# Fitting a nanobody to a Panacea domain

How does a binder cover a hydrophobic patch that has negative charges along its edge? Nonpolar side chains favor burial, while carboxylates need water or a polar partner. This site on a bacterial antitoxin SocA-like Panacea domain-containing protein puts both on one helical surface, flanked by loops. All structures here are computed, and changes in binding reflect a prediction model's assessment of each variant's interface, with nothing measured.

Target sequence: MLTAKQVAEYFLTKADPEVGDEISNLKLQKLCYYAQGFSLALYDRPLFSGEIQAWMHGPVIPEIYHCYKENGSKGISAPEGLDFSSYDEDTRELLDEVFDVYGQFSAWKLRNMTHEEAPWIDAWDPDRGASVITHASLGKFFKGRLNG

Starting nanobody (VHH): QVQLVETGGGLVQPGGSLRLSCTASGFLFWFYDMRWVRQAPGKGLEWLSGIDVLDGSTTYADSVKGRFTISRDNAKNTLYLQMNSLQPDDTAVYFCAAARPILGVDGSDLSGVLYWGQGTQVTVSS

This is the structural model for those sequences.
């Protein structure tokens, strides 16, 4: 099982700044969210141990959010020299496929997509904020996506 | 091991119908745009139809629009092509293809195909 930061760093290395493909903190949160959801649906196991919370602008992994908070809305630089051997083959396949499908959308488009999906909808409380999106909720929704 | 296996081809008379199936294994089927492509004897590849991974929208070449219908069943890892009103010019090997979705790229652009099936023969002849 990876750390949340390892998943985030993998996605940051997928971006190609030469074609204007920059990943903001908001976009990074959504990519990690989708990766966790599909891992639970495909493999019945979490990809990473960090919790996911429902915030106003969609699902957030607070651990990752705080790592990159100082970037604001700007693109986040990839880590130097990421060791890809730390990610097994199934993990790299999942992360690459999640990036290929969802990575081409803007942060705001991804945010809007999550607002139409049960995991965020069911956890979001506008009076409290920051409710936990459970692994059970993610697994149920994303299994429905895979089987639908 | 990645496999795309087409079935349902055969000999049919003009005006007839066939339904092709393509069963996928060895990769995460849901994450791919799926396509049907054919190759007539002595000719190049002709894209026929595609279905988008995210919203399920379908596209068709003008030559088959109205006669062919693409669909997918993600639970069965299977792509379908319903072919109606078949004509002799539809005689070809029909291929299933899997491509990664690329925003702003027309489904008819075959350069994005990662996996191909081995094909199934369809012959339309009286």
């Amino acid at each position: 099982m990876l750390t949340a930061k390892q998943v985030a760093e993998y996605f940051l290395t997928k971006a190609d700044p030469e074609v204007g493909d920059e990943i903001s903190n908001l976009k990074l949160q959504k990519l990690c969210y989708y990766a966790q959801g599909f891992s639970l649906a495909l493999y019945d196991r979490p990809l990473f141990s960090g919790e996911i919370q429902a915030w106003m602008h969609g699902p957030v992994i607070p651990e990752i959010y705080h790592c990159y908070k100082e970037n604001g809305s700007k693109g986040i630089s990839a880590p130097e020299g990421l060791d890809f051997s730390s990610y097994d083959e199934d993990t790299r396949e999942l992360l690459d496929e999640v990036f290929d499908v969802y990575g081409q959308f803007s942060a705001w488009k991804l945010r809007n997509m999550t607002h139409e999906e049960a995991p965020w909808i069911d956890a979001w409380d506008p009076d409290r904020g920051a409710s936990v999106i459970t692994h059970a909720s993610l697994g149920k929704f994303f299994k429905g996506r895979l089987n639908g | 091991q990645v496999q795309l296996v087409e079935t349902g081809g055969g000999l049919v008379q003009p005006g007839g119908s066939l339904r092709l199936s393509c069963t996928a294994s060895g990769f995460l089927f849901w994450f791919y745009d799926m396509r049907w492509v054919r190759q007539a004897p002595g000719k190049g590849l002709e894209w026929l139809s595609g279905i988008d991974v995210l919203d399920g929208s379908t596209t068709y070449a003008d030559s088959v629009k109205g006669r062919f219908t693409i669909s997918r069943d993600n639970a069965k890892n299977t792509l379908y092509l319903q072919m109606n009103s078949l004509q002799p010019d539809d005689t070809a090997v029909y291929f299933c293809a899997a491509a990664r979705p690329i925003l702003g790229v027309d489904g008819s652009d075959l350069s994005g195909v990662l996996y191909w099936g081995q094909g199934t023969q369809v012959t339309v002849s009286s």

Numbering is sequential along each chain and follows no antibody scheme. Each trial mutates the incumbent, meaning the best design so far, and is compared with it.

## Trial 1: R100Q

R100Q, in the binder's CDR3 loop, underperforms the starting design by a wide margin in silico. Arginine forms salt bridges with target E97 and D100, whereas the glutamine variant cannot be placed reliably. Glutamine is polar but neutral, which suggests that this acidic edge needs a positive charge.

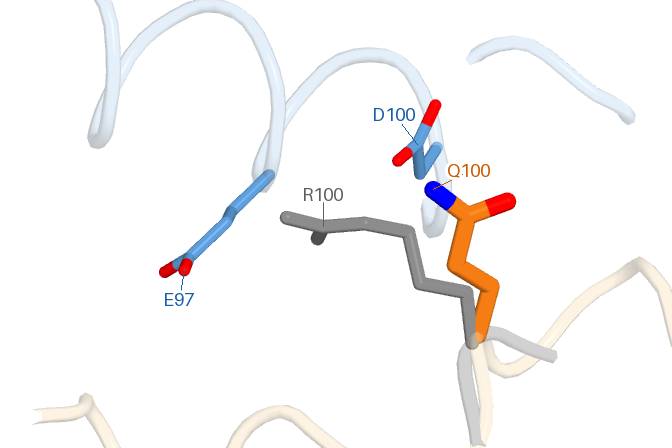
R100Q overlaid on the earlier pose, with the old side chain gray, the new one orange, and target E97 and D100 blue. Only one of the repeated predictions is pictured each time, with dashes for its possible hydrogen bonds; a bond that most other predictions lack is treated as absent in the text.

## Trial 2: L54Y

In CDR2, L54Y also greatly underperforms. Leucine rests against target V101, Y102 and F105, and with tyrosine the binding geometry becomes uncertain. The larger, rigid ring may not fit among these neighbors.

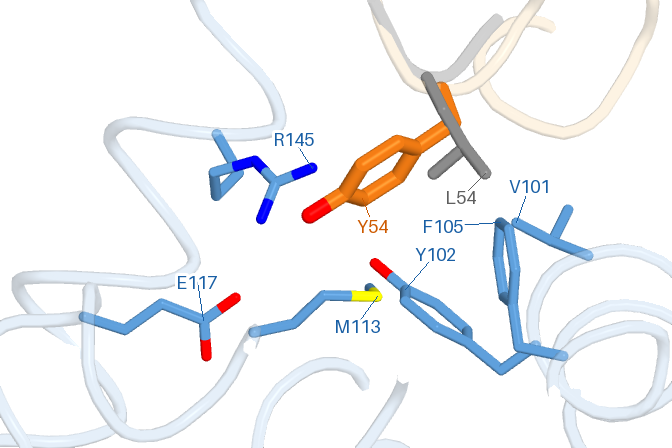
L54Y beside target V101, Y102 and F105.

## Trial 3: L28F

The CDR1 mutation L28F underperforms the incumbent. Leucine lies against target L42, E93 and E97, where nonpolar and acidic surfaces meet. Phenylalanine yields no dependable complex, and since both residues are hydrophobic, size or shape is the likelier cause.

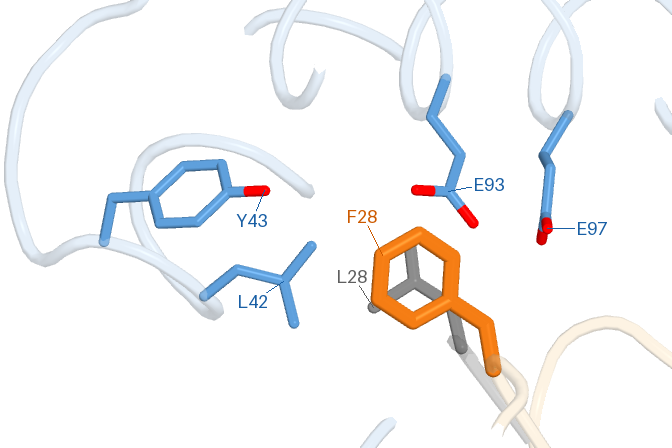
L28F with target L42, Y43, E93 and E97.

## Trial 4: I102S

With I102S in CDR3, the design underperforms severely in silico. Isoleucine only grazes target Q104, yet serine leaves the whole pose in doubt. The contacts do not explain so large an effect; isoleucine may support the loop's own shape.

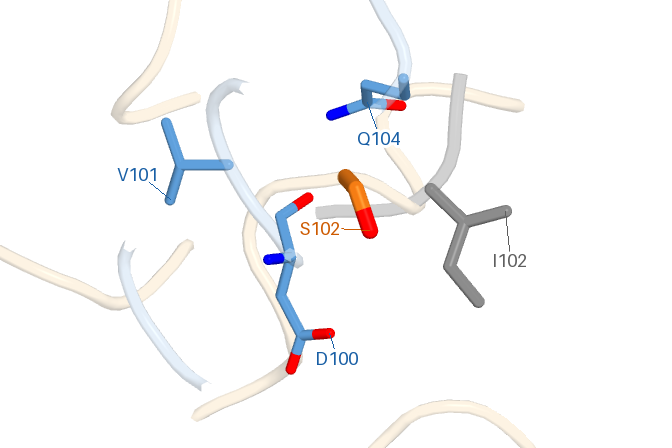
I102S superimposed on the earlier pose, near target D100, V101 and Q104.

## Trial 5: L54V

L54V underperforms the incumbent, which is still the starting design. Leucine's contacts with target V101, Y102 and F105 give way to an uncertain placement. Valine is a carbon shorter and may reach this patch poorly in the present sequence context.

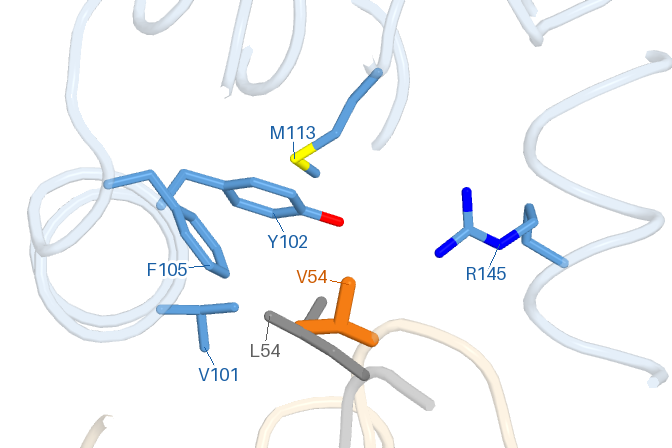
L54V among target V101, Y102 and F105.

## Trial 6: F31H

F31H, in CDR1, underperforms heavily. Phenylalanine sits at the center of the patch, against target F38, L94, E97, V98 and V101. The histidine variant has no trustworthy pose, plausibly because its smaller, polar ring is costly to bury here.

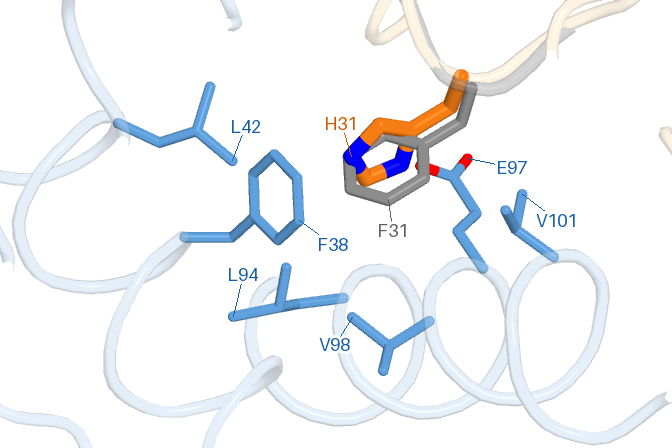
F31H overlaid on the earlier pose, with target F38, L94, V98 and V101.

## Trial 7: F31M

At the same position, F31M also underperforms by a large margin. The model cannot settle on an arrangement to replace phenylalanine's fit around target F38, L94 and V98. Methionine is nonpolar but flexible, so hydrophobicity alone seems insufficient.

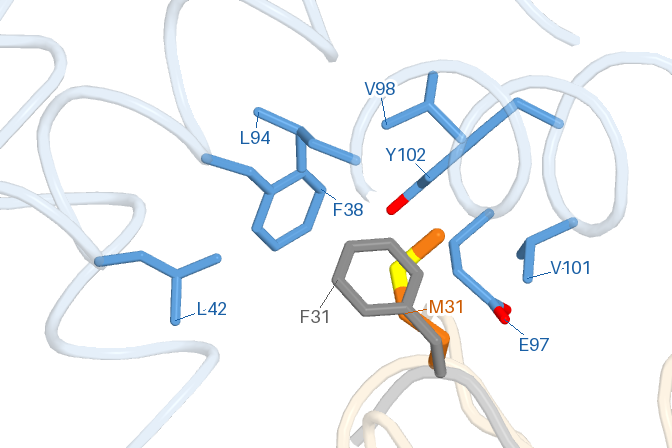
F31M surrounded by target F38, L94, V98 and V101.

## Trial 8: R100K

R100K outperforms the starting design in silico and becomes the incumbent. Like arginine, lysine forms salt bridges with target E97 and D100 and lies against the latter. Together with the glutamine result, this points to charge as the requirement, although the unchanged contacts do not explain lysine's advantage.

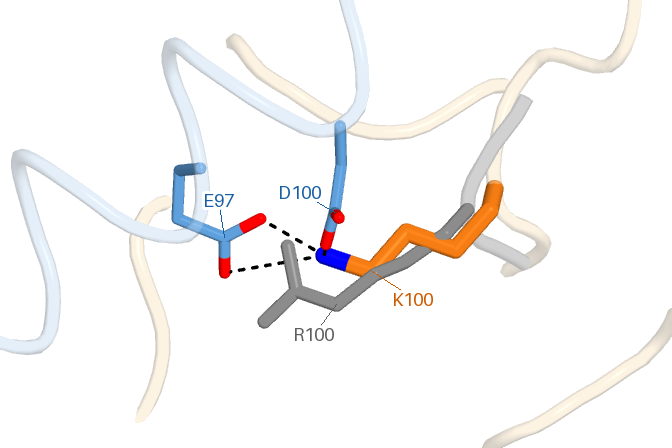
R100K next to target E97 and D100.

## Trial 9: F31Y

F31Y greatly underperforms the new incumbent. Tyrosine adds only a hydroxyl to the ring that contacts target F38, L94 and V98, yet the predicted complex becomes unreliable. The hydroxyl may lack room or a hydrogen-bonding partner. All three replacements are consistent with a close fit around a flat, nonpolar ring.

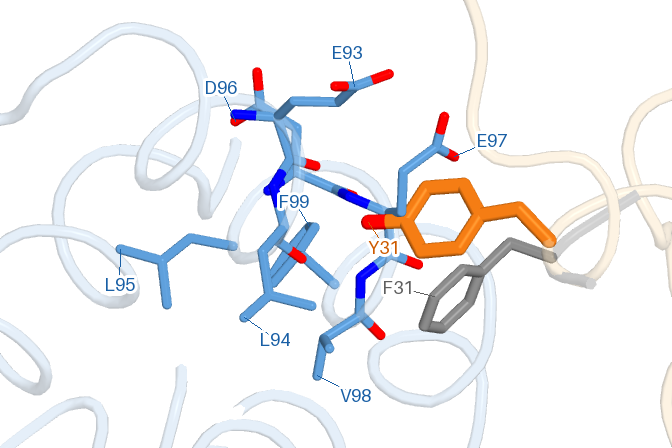
F31Y superimposed on the earlier pose, alongside target L94, E97 and V98.

## Trial 10: L103S

The CDR3 mutation L103S underperforms. The binder's backbone still hydrogen-bonds to target Q104, but leucine's packing against target Q104 and F105 disappears. A backbone bond can survive a substitution, so the loss probably reflects the surface that serine no longer covers.

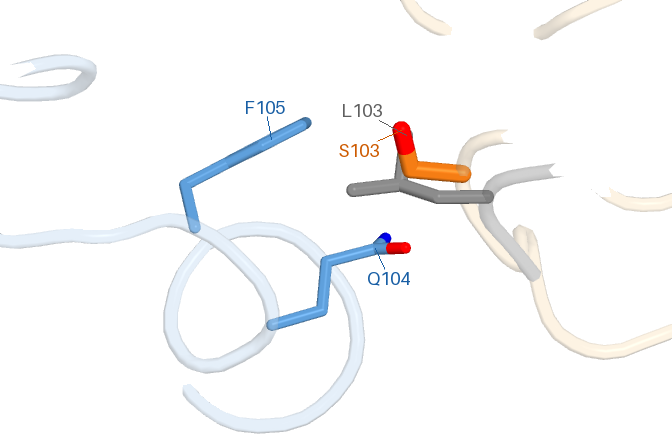
L103S beside target Q104 and F105.

## Trial 11: L54I

L54I is roughly level with the incumbent in silico and is not carried forward. Isoleucine contacts target V101, Y102 and F105, just as leucine does. Moving the branch while keeping the nonpolar volume appears to be tolerated.

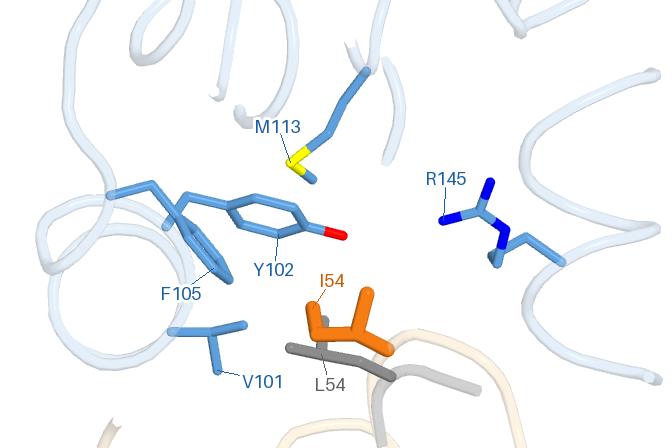
L54I with target V101, Y102 and F105.

## Trial 12: G26Y

Enlarging a CDR1 residue through G26Y gives a design that underperforms. Glycine only brushes target E93. Tyrosine gains a hydrogen bond to target E97, but binder Y32 loses its packing against that same glutamate. The new bond may not repay the disturbance to an existing contact.

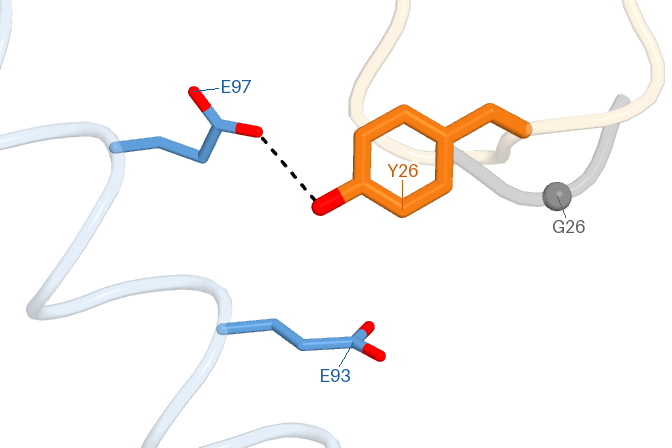
G26Y near target E93 and E97.

## Trial 13: W30H

W30H, also in CDR1, underperforms in silico. Tryptophan contacts target F38, R145 and L146 and hydrogen-bonds to the R145 backbone. Histidine keeps F38 and L146 but loses its interactions with R145, probably because the smaller ring spans less of the surface.

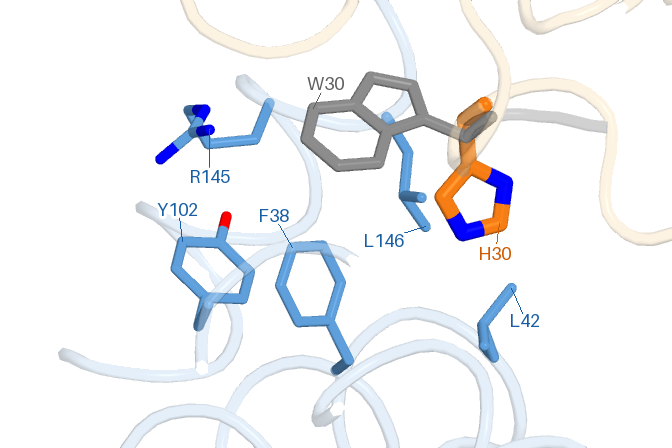
W30H among target F38, R145 and L146.

## Trial 14: P101G

In CDR3, P101G underperforms drastically. Proline sits against target V101 while its backbone hydrogen-bonds to target Q104, and with glycine no convincing pose emerges. Glycine allows many more backbone conformations and may leave the loop too mobile.

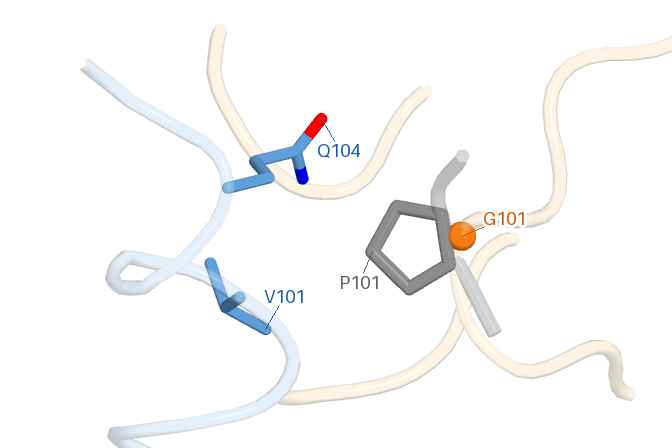
P101G beside target V101 and Q104.

## Trial 15: P101K

P101K outperforms the incumbent and is carried forward alongside R100K. The backbone bond to target Q104 persists while the contact with target V101 is lost, so proline's ring appears dispensable. Lysine restricts the backbone more than glycine does, and its charge may suit the acidic surface nearby. It forms no salt bridge, however, and the contacts alone do not explain the gain.

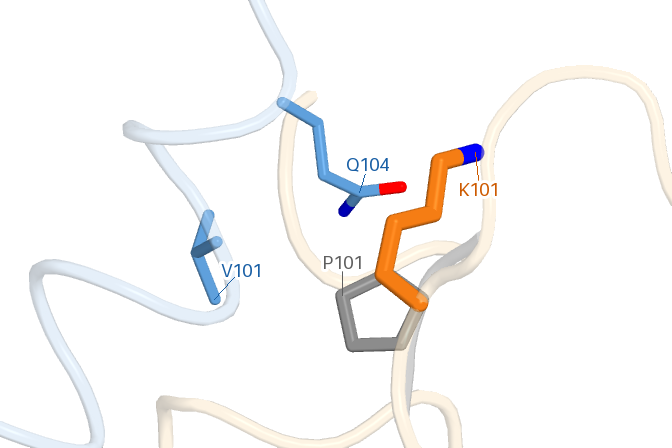
P101K beside target V101 and Q104.

## Trial 16: L54V

Made on the design with both lysines, L54V outperforms the incumbent in silico and is kept. Leucine here contacts target V101, Y102 and F105, and its backbone hydrogen-bonds to target R145. Valine retains only the F105 contact and that bond. Meanwhile binder W30 loses target R145, hydrogen bond included, and L146, while gaining target A41, L42 and K143.

The smaller side chain may let this version of the interface settle differently. Since the same mutation underperforms in trial 5, its effect appears to depend on the rest of the binder.

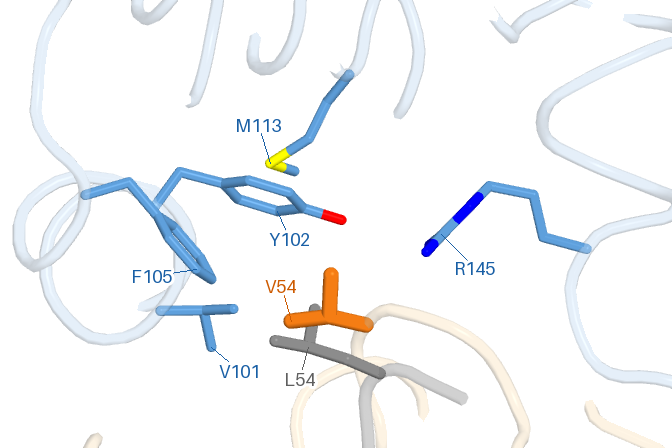
L54V with target V101, Y102, F105 and R145.

## The resulting design

The best design overall carries L54V, R100K and P101K. It far outperforms the start in silico, and its interface is predicted with confidence.

Final sequence: QVQLVETGGGLVQPGGSLRLSCTASGFLFWFYDMRWVRQAPGKGLEWLSGIDVVDGSTTYADSVKGRFTISRDNAKNTLYLQMNSLQPDDTAVYFCAAAKKILGVDGSDLSGVLYWGQGTQVTVSS

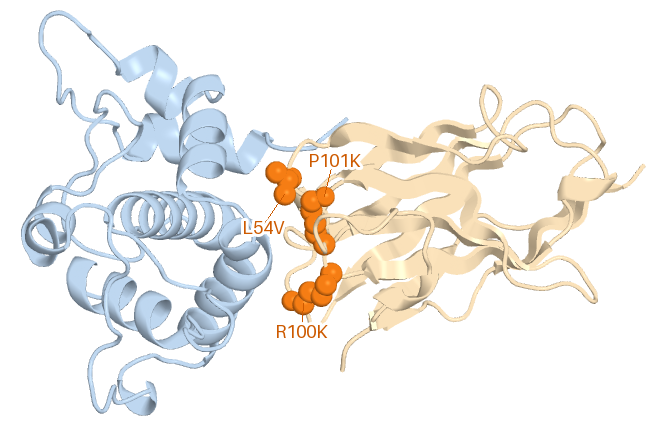
The final complex, with the target pale blue, the binder pale orange, and the side chains from L54V, R100K and P101K as orange spheres.

## What this target wants from a binder

The predictions favor a hydrophobic center supplied by CDR1: phenylalanine at binder position 31, a broad tryptophan ring at 30 and leucine at 28. At the acidic edge they favor a positive charge at binder position 100, preferably lysine, pairing with target E97 and D100, while binder Y32 hydrogen-bonds to the same glutamate.

The binder's backbone at 101 and 103 engages target Q104, with lysine and leucine the favored side chains and isoleucine retained between them. Binder position 54 suits a branched aliphatic residue, with valine preferred over leucine once both lysines are present. In the final model, binder V53 and framework residues S71, R72 and N74 also meet the target's C-terminal loop, though no trial tests them.

The predictions disfavor neutralizing binder position 100, replacing F31 even with similar residues, shrinking W30 to histidine, and placing glycine at 101 or serine at 102 or 103. They also argue against added aromatic bulk at binder positions 26, 28 and 54.